Scientist: The target is a MazG-like nucleotide pyrophosphohydrolase, and the sequence shown may be one domain of it.
Target sequence: MTITPSTVEALRELQQTCGDTAASKGFHDDRPVEGPELANWQGNKLLLIVSEVVEAHDEIRNGKAATKTYYPTSVGVDTGAPHKPEGVPSEIADAVIRCFDFAYTEGFDLAGIIAEKLIYNASRERLHGKKF
Starting nanobody, the first parent: QVQLVESGGGLVQAGGSLRLSCAASGSGVDITTYGWYRQAPGKQRDFLAVISSAGSTLYADSVKGRFTISRDNAKNTAYLQMNSLKVEDTAVYYCAAISKANKNYVYWGQGTQVTVSS

Modelled complex:
């Protein structure tokens, strides 16, 4: 089973959006050109992804259901003002956004790689079923 | 902003133990995530462990079972308990932290040397 070409293109647009947003906030301004400093910068960005994942786990440890998105504002007014989402789904969304931003800055097509891996995983499972 | 100071490094015989500390201070010391890394001469920094504010942990396979990350939120301090040390654990050990106030920046300490002799 593979994802459709239109889905792949939508994910490429999401990558662009995630990257452009982070760039507009200056989050790429300190990226080194090359060498060990670049590797350290890349490592820092990967640590930020890991931090979102462990914060998602913290929500579960704190008794929140994995499906619960919530909006903790003291006012709680829902008259068009955006409220910050929190919870496991919010932390997972943050991790995904950071993954696409990383692909943006490092110059690879994450949507294309996802499509390729889905094809490979489907082929491998089929081969294992026939051979085992 | 946030300053991190590592301590507890030193010389230890193989098979021994050390406990590293990472004290966080300054404005914005509400730390969501601490991490420990190490760097041997001429190598990139290696990931070792992370701990979240509620105690969720991840470890690199190379140290799993030998190293334990922990934190004391009242003291704004993270720890790395290192047991069964090997000569290949010789490196400068670095603490990393991500504050709640600025989740787009990783703070680093200056590092503490750990030397494991045979």
């Amino acid at each position: 089973m593979t994802i459709t070409p239109s889905t792949v293109e939508a994910l490429r647009e999401l990558q662009q959006t995630c990257g452009d947003t982070a760039a507009s906030k200056g989050f790429h301004d300190d990226r080194p050109v090359e060498g060990p400093e670049l590797a350290n910068w890349q490592g820092n960005k990967l640590l930020l992804i890991v931090s979102e994942v462990v914060e998602a786990h913290d929500e579960i440890r704190n008794g929140k259901a994995a499906t619960k998105t919530y909006y903790p504002t003291s006012v709680g007014v829902d008259t068009g003002a955006p409220h910050k989402p929190e919870g496991v789904p919010s932390e997972i969304a943050d991790a995904v956004i950071r993954c696409f931003d990383f692909a943006y800055t490092e110059g690879f097509d994450l949507a294309g790689i996802i499509a390729e891996k889905l094809i490979y995983n489907a082929s491998r499972e089929r081969l294992h079923g026939k051979k085992f | 902003q946030v300053q991190l100071v590592e301590s507890g490094g030193g010389l230890v015989q193989a098979g021994g133990s050390l406990r590293l500390s990472c004290a966080a201070s300054g404005s914005g010391v509400d730390i969501t995530t601490y991490g420990w890394y190490r760097q041997a001469p001429g190598k990139q920094r290696d990931f070792l462990a992370v701990i979240s504010s509620a105690g969720s942990t991840l470890y690199a396979d190379s140290v799993k079972g030998r190293f334990t990350i922990s934190r004391d939120n009242a003291k704004n301090t993270a720890y790395l308990q290192m047991n069964s040390l090997k000569v290949e654990d010789t490196a400068v050990y670095y603490c990393a932290a991500i504050s709640k106030a600025n989740k787009n920046y990783v703070y680093w300490g200056q590092g503490t040397q750990v030397t494991v002799s045979s």
Both chains are numbered sequentially. Every structure and every effect on binding discussed here is computed, read from a structure prediction model's scoring of the interface, and none is measured.

Scientist: The first design carries two CDR3 mutations, lysine 103 to aspartate and valine 106 to tyrosine. What happens?

Colleague: In the parent, Lys103 makes a backbone hydrogen bond to the target's Arg98, while Val106 packs against the target's Asn44, Leu47 and Leu48. The predicted effect is strongly negative, so the parent stays. The model gives no reliable placement for either new side chain. Tyrosine may be too large and polar for a spot valine fills beside two leucines, but the pair can't be separated here.

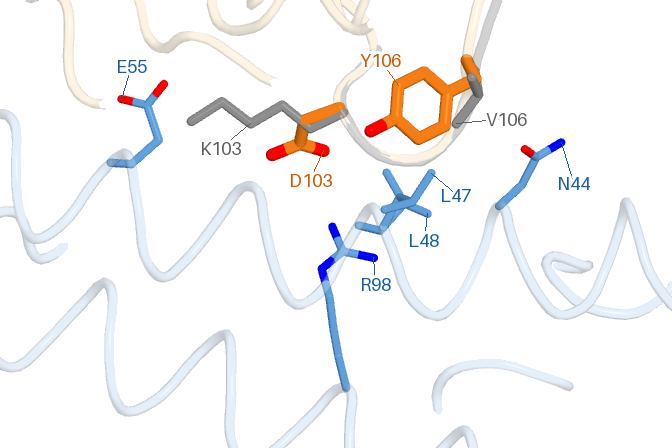
With old side chains in gray, new ones orange and target residues blue, this close-up shows valine 106 to tyrosine and lysine 103 to aspartate near the target's Leu47, Leu48 and Arg98. Dashes in these pictures mark polar contacts in a single prediction; a bond that most other predictions lack is treated as absent in the text.

Scientist: Next come glycine 55 to leucine and leucine 58 to glutamine, both in CDR2.

Colleague: Gly55 only grazes the target's Asp58 and Arg61, and Leu58 lightly touches its Val50 and Val54. Predicted binding is reduced, and the parent is kept. Again the new contacts can't be read with confidence. One possible reason is a polarity mismatch at both sites: a greasy leucine near charged residues, a polar glutamine near valines.

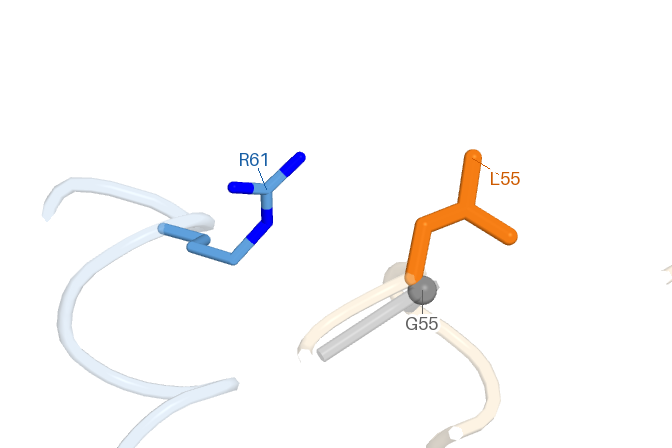
Close-up of glycine 55 to leucine, with the target's Arg61.

Scientist: What about serine 53 to arginine in CDR2, together with asparagine 104 to aspartate in CDR3?

Colleague: Ser53 hydrogen-bonds to the target's Asp58 through both backbone and side chain. Asn104 packs on the target's Phe27 and hydrogen-bonds to Arg98. Predicted affinity is essentially unchanged, and the parent remains. Arg53 keeps only the backbone bond, whereas Asp104 stays on Phe27 and forms a salt bridge with Arg98, as opposite charges allow. The loss and the gain may offset each other.

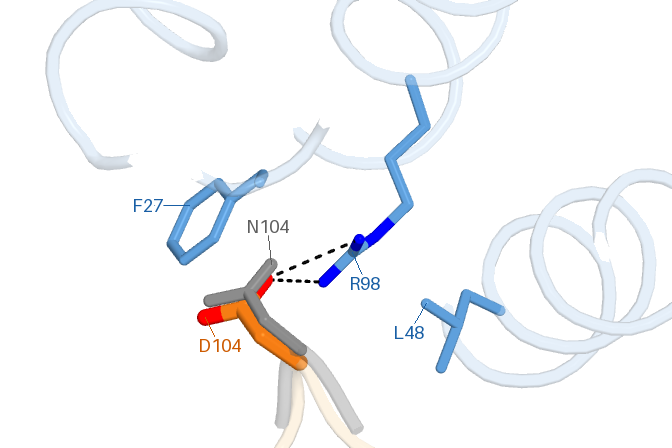
Close-up of asparagine 104 to aspartate, with the target's Phe27, Leu48 and Arg98.

Scientist: Now glycine 55 to serine, with lysine 103 to aspartate tried again.

Colleague: Gly55 still sits lightly against the target's Asp58 and Arg61, and Lys103 still reaches Arg98 through its backbone. This time the design is expected to help, and it becomes the new parent. Both positions keep the contacts they had, while the binder's Ser56 trades a hydrogen bond with the target's His57 for one with Arg61. Replacing a positive charge near Arg98 with a negative one may contribute. Aspartate 103 is evidently tolerated, which shifts suspicion for the first design toward tyrosine 106.

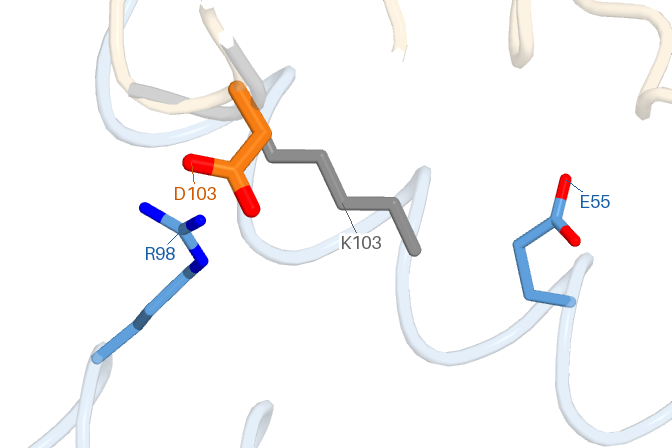
Close-up of lysine 103 to aspartate, with the target's Glu55 and Arg98.

Scientist: From that parent, serine 52 to lysine and serine 56 to tyrosine, both in CDR2?

Colleague: Ser52 packs on the target's Val54 and hydrogen-bonds to Asp58. Ser56 packs on His57, bonds to Asp58 through backbone and side chain, and also bonds to Arg61. Predicted affinity is much lower, so the parent holds. No dependable new contacts emerge. Both replacements are far bulkier than serine, so crowding is a plausible cause, though either could be responsible.

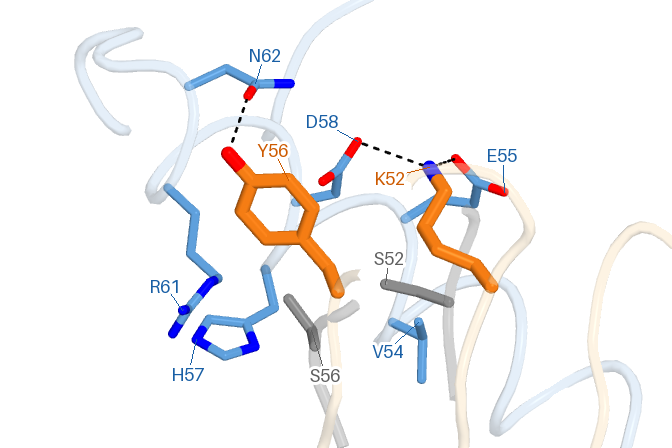
Close-up of serine 56 to tyrosine and serine 52 to lysine, with the target's Val54, His57, Asp58 and Arg61.

Scientist: How does alanine 54 to serine fare, combined with asparagine 104 to aspartate?

Colleague: Ala54, in CDR2, packs on the target's Asp58 and makes backbone hydrogen bonds to Asp58 and Arg61. Asn104 has its usual contacts with Phe27 and Arg98. The design is expected to hurt badly, and the parent is unchanged. Its interface can't be modelled with confidence. Since aspartate 104 was neutral alongside arginine 53, serine 54 is the likelier culprit; even a small, polar addition may not suit this tight contact.

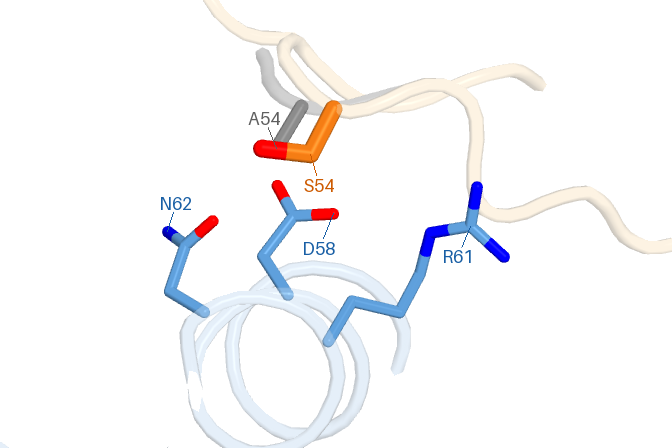
Close-up of alanine 54 to serine, with the target's Asp58, Arg61 and Asn62.

Scientist: Then serine 56 to arginine, plus tyrosine 105 to threonine in CDR3.

Colleague: Ser56 has the same contacts with His57, Asp58 and Arg61, while Tyr105 has no steady contact with the target. The predicted effect is sharply negative, and the parent stays in place. Where the new side chains settle is unclear. Arginine could attract Asp58, but its size and the like charge of the target's Arg61 may count against it.

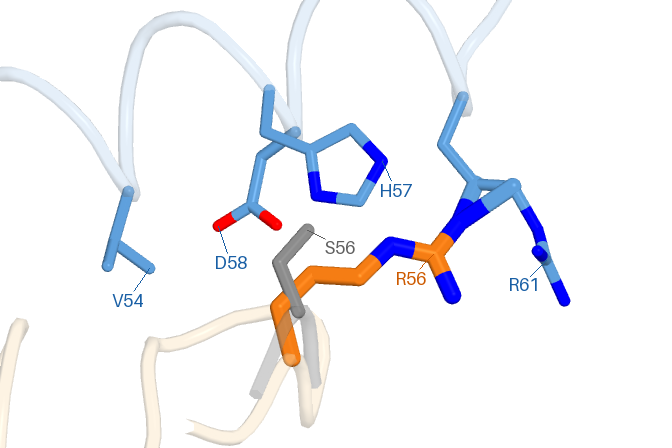
Close-up of serine 56 to arginine, with the target's His57, Asp58 and Arg61.

Scientist: What if serine 52 becomes glycine and alanine 96, in CDR3, becomes valine?

Colleague: Ser52 packs on the target's Val54 and hydrogen-bonds to Asp58; Ala96 just brushes Leu47. Predicted binding is improved, giving a new parent. Gly52 now makes only light contact with Val54 and Asp58, and Val96 touches Leu47 no more firmly than alanine did. The binder's Arg45 gains packing on the target's Asn40, but side-chain hydrogen bonds from Ser53 to Asp58 and from Ser56 to Arg61 disappear. The contacts don't really explain the gain.

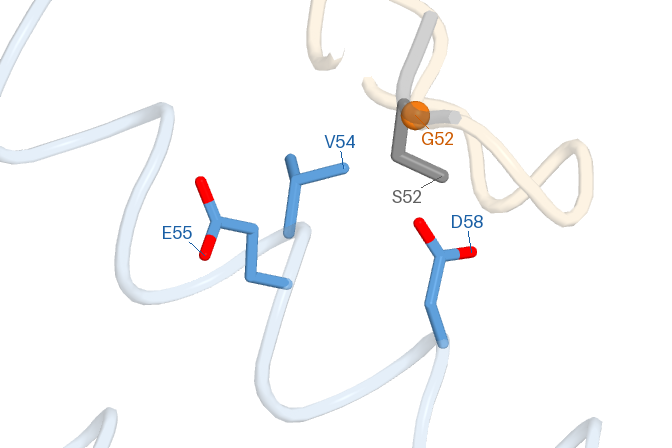
Close-up of serine 52 to glycine, with the target's Val54, Glu55 and Asp58.

Scientist: On this parent, isoleucine 51 to leucine and serine 56 to aspartate, both in CDR2?

Colleague: Ile51 grazes the target's Val54. Ser56 packs on His57 and bonds to Asp58 through its backbone and side chain. Predicted affinity drops heavily, and the parent survives. Leu51 loses its light contact. Asp56 keeps His57, now with a hydrogen bond, but gives up its bonds to Asp58, and the backbone bonds from Ser53 and Ala54 to Asp58 go too. Repulsion between two aspartates is a likely contributor.

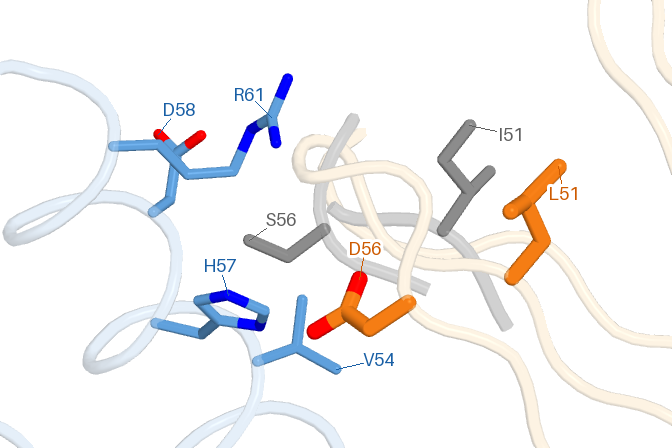
Close-up of serine 56 to aspartate and isoleucine 51 to leucine, with the target's Val54, His57, Asp58 and Arg61.

Scientist: And threonine 32 to isoleucine in CDR1, with isoleucine 51 to valine?

Colleague: Thr32 lightly touches the target's Glu55, and Ile51 lightly touches Val54. The predicted effect is positive, and this design is the next parent. Ile32 packs more fully on Glu55, Val51 keeps its slight contact, and the neighboring Thr33 adds a hydrogen bond to the target's Ser51. The larger side chain at 32 may simply cover more surface, though the two mutations aren't separated.

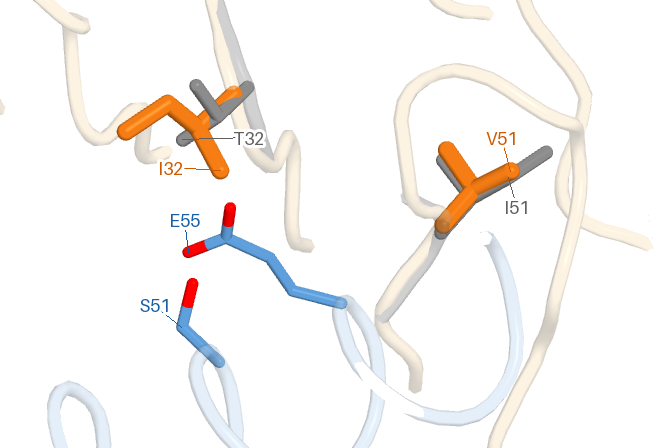
Close-up of threonine 32 to isoleucine and isoleucine 51 to valine, with the target's Ser51 and Glu55.

Scientist: Serine 56 to proline, then, with valine 106 to isoleucine.

Colleague: Ser56 packs on the target's His57 and Asp58 and hydrogen-bonds to Asp58 through backbone and side chain. Val106 packs on Asn44, Leu47 and Leu48. Predicted binding is greatly reduced, so the parent remains. Ile106 keeps all its contacts. Pro56 still packs, now on Arg61 as well, but every hydrogen bond from that position is gone. Proline's side chain has no polar group to replace serine's, which may matter here.

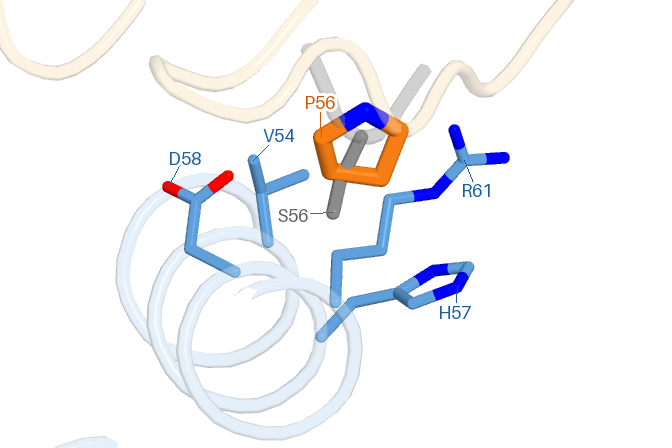
Close-up of serine 56 to proline, with the target's His57, Asp58 and Arg61.

Scientist: What do isoleucine 32 to asparagine and asparagine 104 to valine do?

Colleague: Ile32 packs on the target's Glu55; Asn104 packs on Phe27 and hydrogen-bonds to Arg98. The design is expected to hurt severely, and the parent is retained. Asn32 hardly meets Glu55, and Val104 shifts to Leu48, losing both Phe27 and Arg98. The backbone bond from Asp103 to Arg98 is lost as well. Valine can't offer the polar side chain that asparagine uses, but the shares of blame are unresolved.

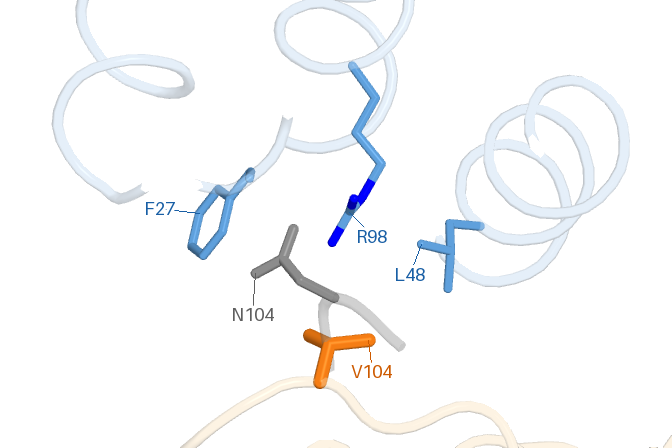
Close-up of asparagine 104 to valine, with the target's Phe27, Leu48 and Arg98.

Scientist: Serine 56 to asparagine, paired with asparagine 104 to serine?

Colleague: Ser56 has its packing and hydrogen bonds at His57 and Asp58, and Asn104 its contacts with Phe27 and Arg98. Predicted affinity is far lower; the parent stands. Asn56 keeps one bond to Asp58 and adds one to the backbone of Val54, but loses its own backbone bond to Asp58. Ser104 stays on Phe27 without reaching Arg98, perhaps because it is shorter.

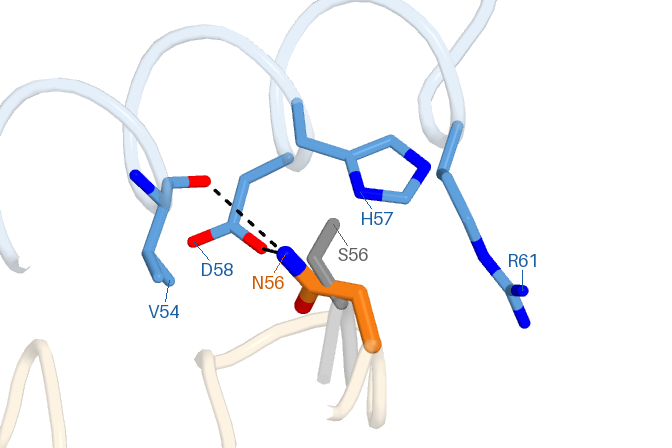
Close-up of serine 56 to asparagine, with the target's Val54, His57 and Asp58.

Scientist: Consider threonine 33 to lysine in CDR1, again with valine 106 to isoleucine.

Colleague: Thr33 packs on the target's Ser51 and hydrogen-bonds to it, and Val106 sits on Asn44, Leu47 and Leu48. The predicted effect is strongly negative, leaving the parent as it was. The model can't place the new side chains reliably. A long, charged lysine may not fit where threonine meets a small serine, but isoleucine 106 isn't cleared either.

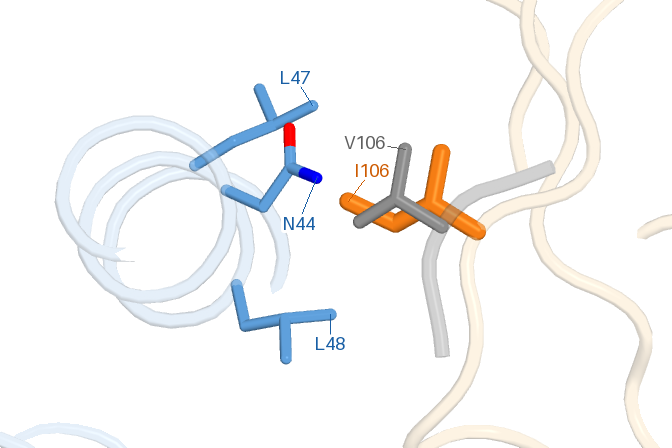
Close-up of valine 106 to isoleucine, with the target's Asn44, Leu47 and Leu48.

Scientist: How about serine 53 to lysine with asparagine 104 to aspartate?

Colleague: Ser53 now holds Asp58 through its backbone alone, and Asn104 contacts Phe27 and Arg98. Predicted binding is about level with the parent, which is kept. Lys53 preserves the backbone bond. Asp104 stays on Phe27 and forms salt bridges with the target's Lys45 and Arg98, which suits its charge but brings no predicted net gain.

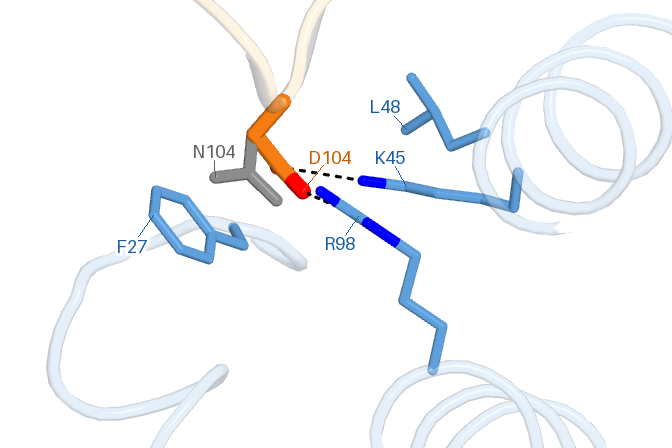
Close-up of asparagine 104 to aspartate, with the target's Phe27, Lys45 and Arg98.

Scientist: And serine 53 to arginine together with serine 56 to arginine?

Colleague: Ser53 contributes its backbone bond to Asp58, and Ser56 its packing on His57 and Asp58 plus several bonds to Asp58. Predicted affinity falls steeply, and the parent is not replaced. No trustworthy contacts can be read. Arginine 53 was neutral in an earlier design, so arginine 56 is the stronger suspect, probably through its bulk.

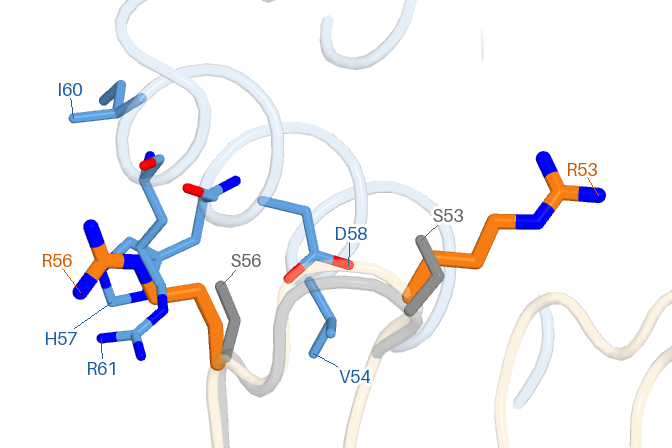
Serine 56 to arginine and serine 53 to arginine, laid onto the earlier design's pose, with the target's His57, Asp58 and Arg61.

Scientist: Which design stands at the end?

Colleague: The one with isoleucine 32 and valine 51. Against the starting nanobody it also carries glycine 52, serine 55, valine 96 and aspartate 103, and its predicted improvement is large.
Final design: QVQLVESGGGLVQAGGSLRLSCAASGSGVDIITYGWYRQAPGKQRDFLAVVGSASSTLYADSVKGRFTISRDNAKNTAYLQMNSLKVEDTAVYYCVAISKANDNYVYWGQGTQVTVSS

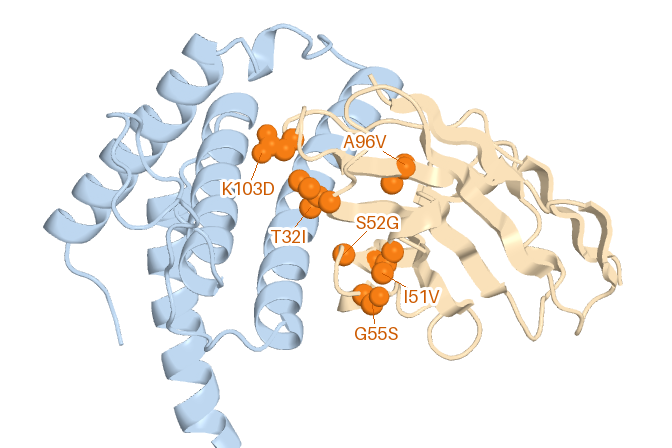
The whole final complex, with the target pale blue, the binder pale orange and the side chains that differ from the start as orange spheres.

Scientist: So what does this target want from a binder?

Colleague: The predictions favor a small, neutral CDR2 surface against the target's Asp58. Serine 56 is the clearest case: tyrosine, arginine, aspartate, proline and asparagine all appear in much weaker predicted designs, though always with a partner mutation. Alanine 54 also looks best left alone. Position 53 tolerates arginine or lysine, perhaps because its backbone makes the lasting contact. Glycine 52 and serine 55 both sit in improved designs, while lysine 52 and leucine 55 sit in weaker ones.

In CDR3, valine 106 and isoleucine 98 cover the target's Leu47 and Leu48, so modest hydrophobic side chains suit that patch. Tyrosine 106 looks risky; isoleucine 106 keeps the contacts but remains unproven. Position 104 needs a polar side chain that reaches Arg98 while resting on Phe27: asparagine or aspartate, rather than valine or probably serine. Aspartate 103 is acceptable near Arg98.

In CDR1, isoleucine 32 is favored over asparagine against Glu55, and threonine 33 over lysine against Ser51, with the same doubt about paired mutations. Above all, avoid bulk or negative charge at position 56, and don't assume that an attractive charge pair will raise predicted affinity.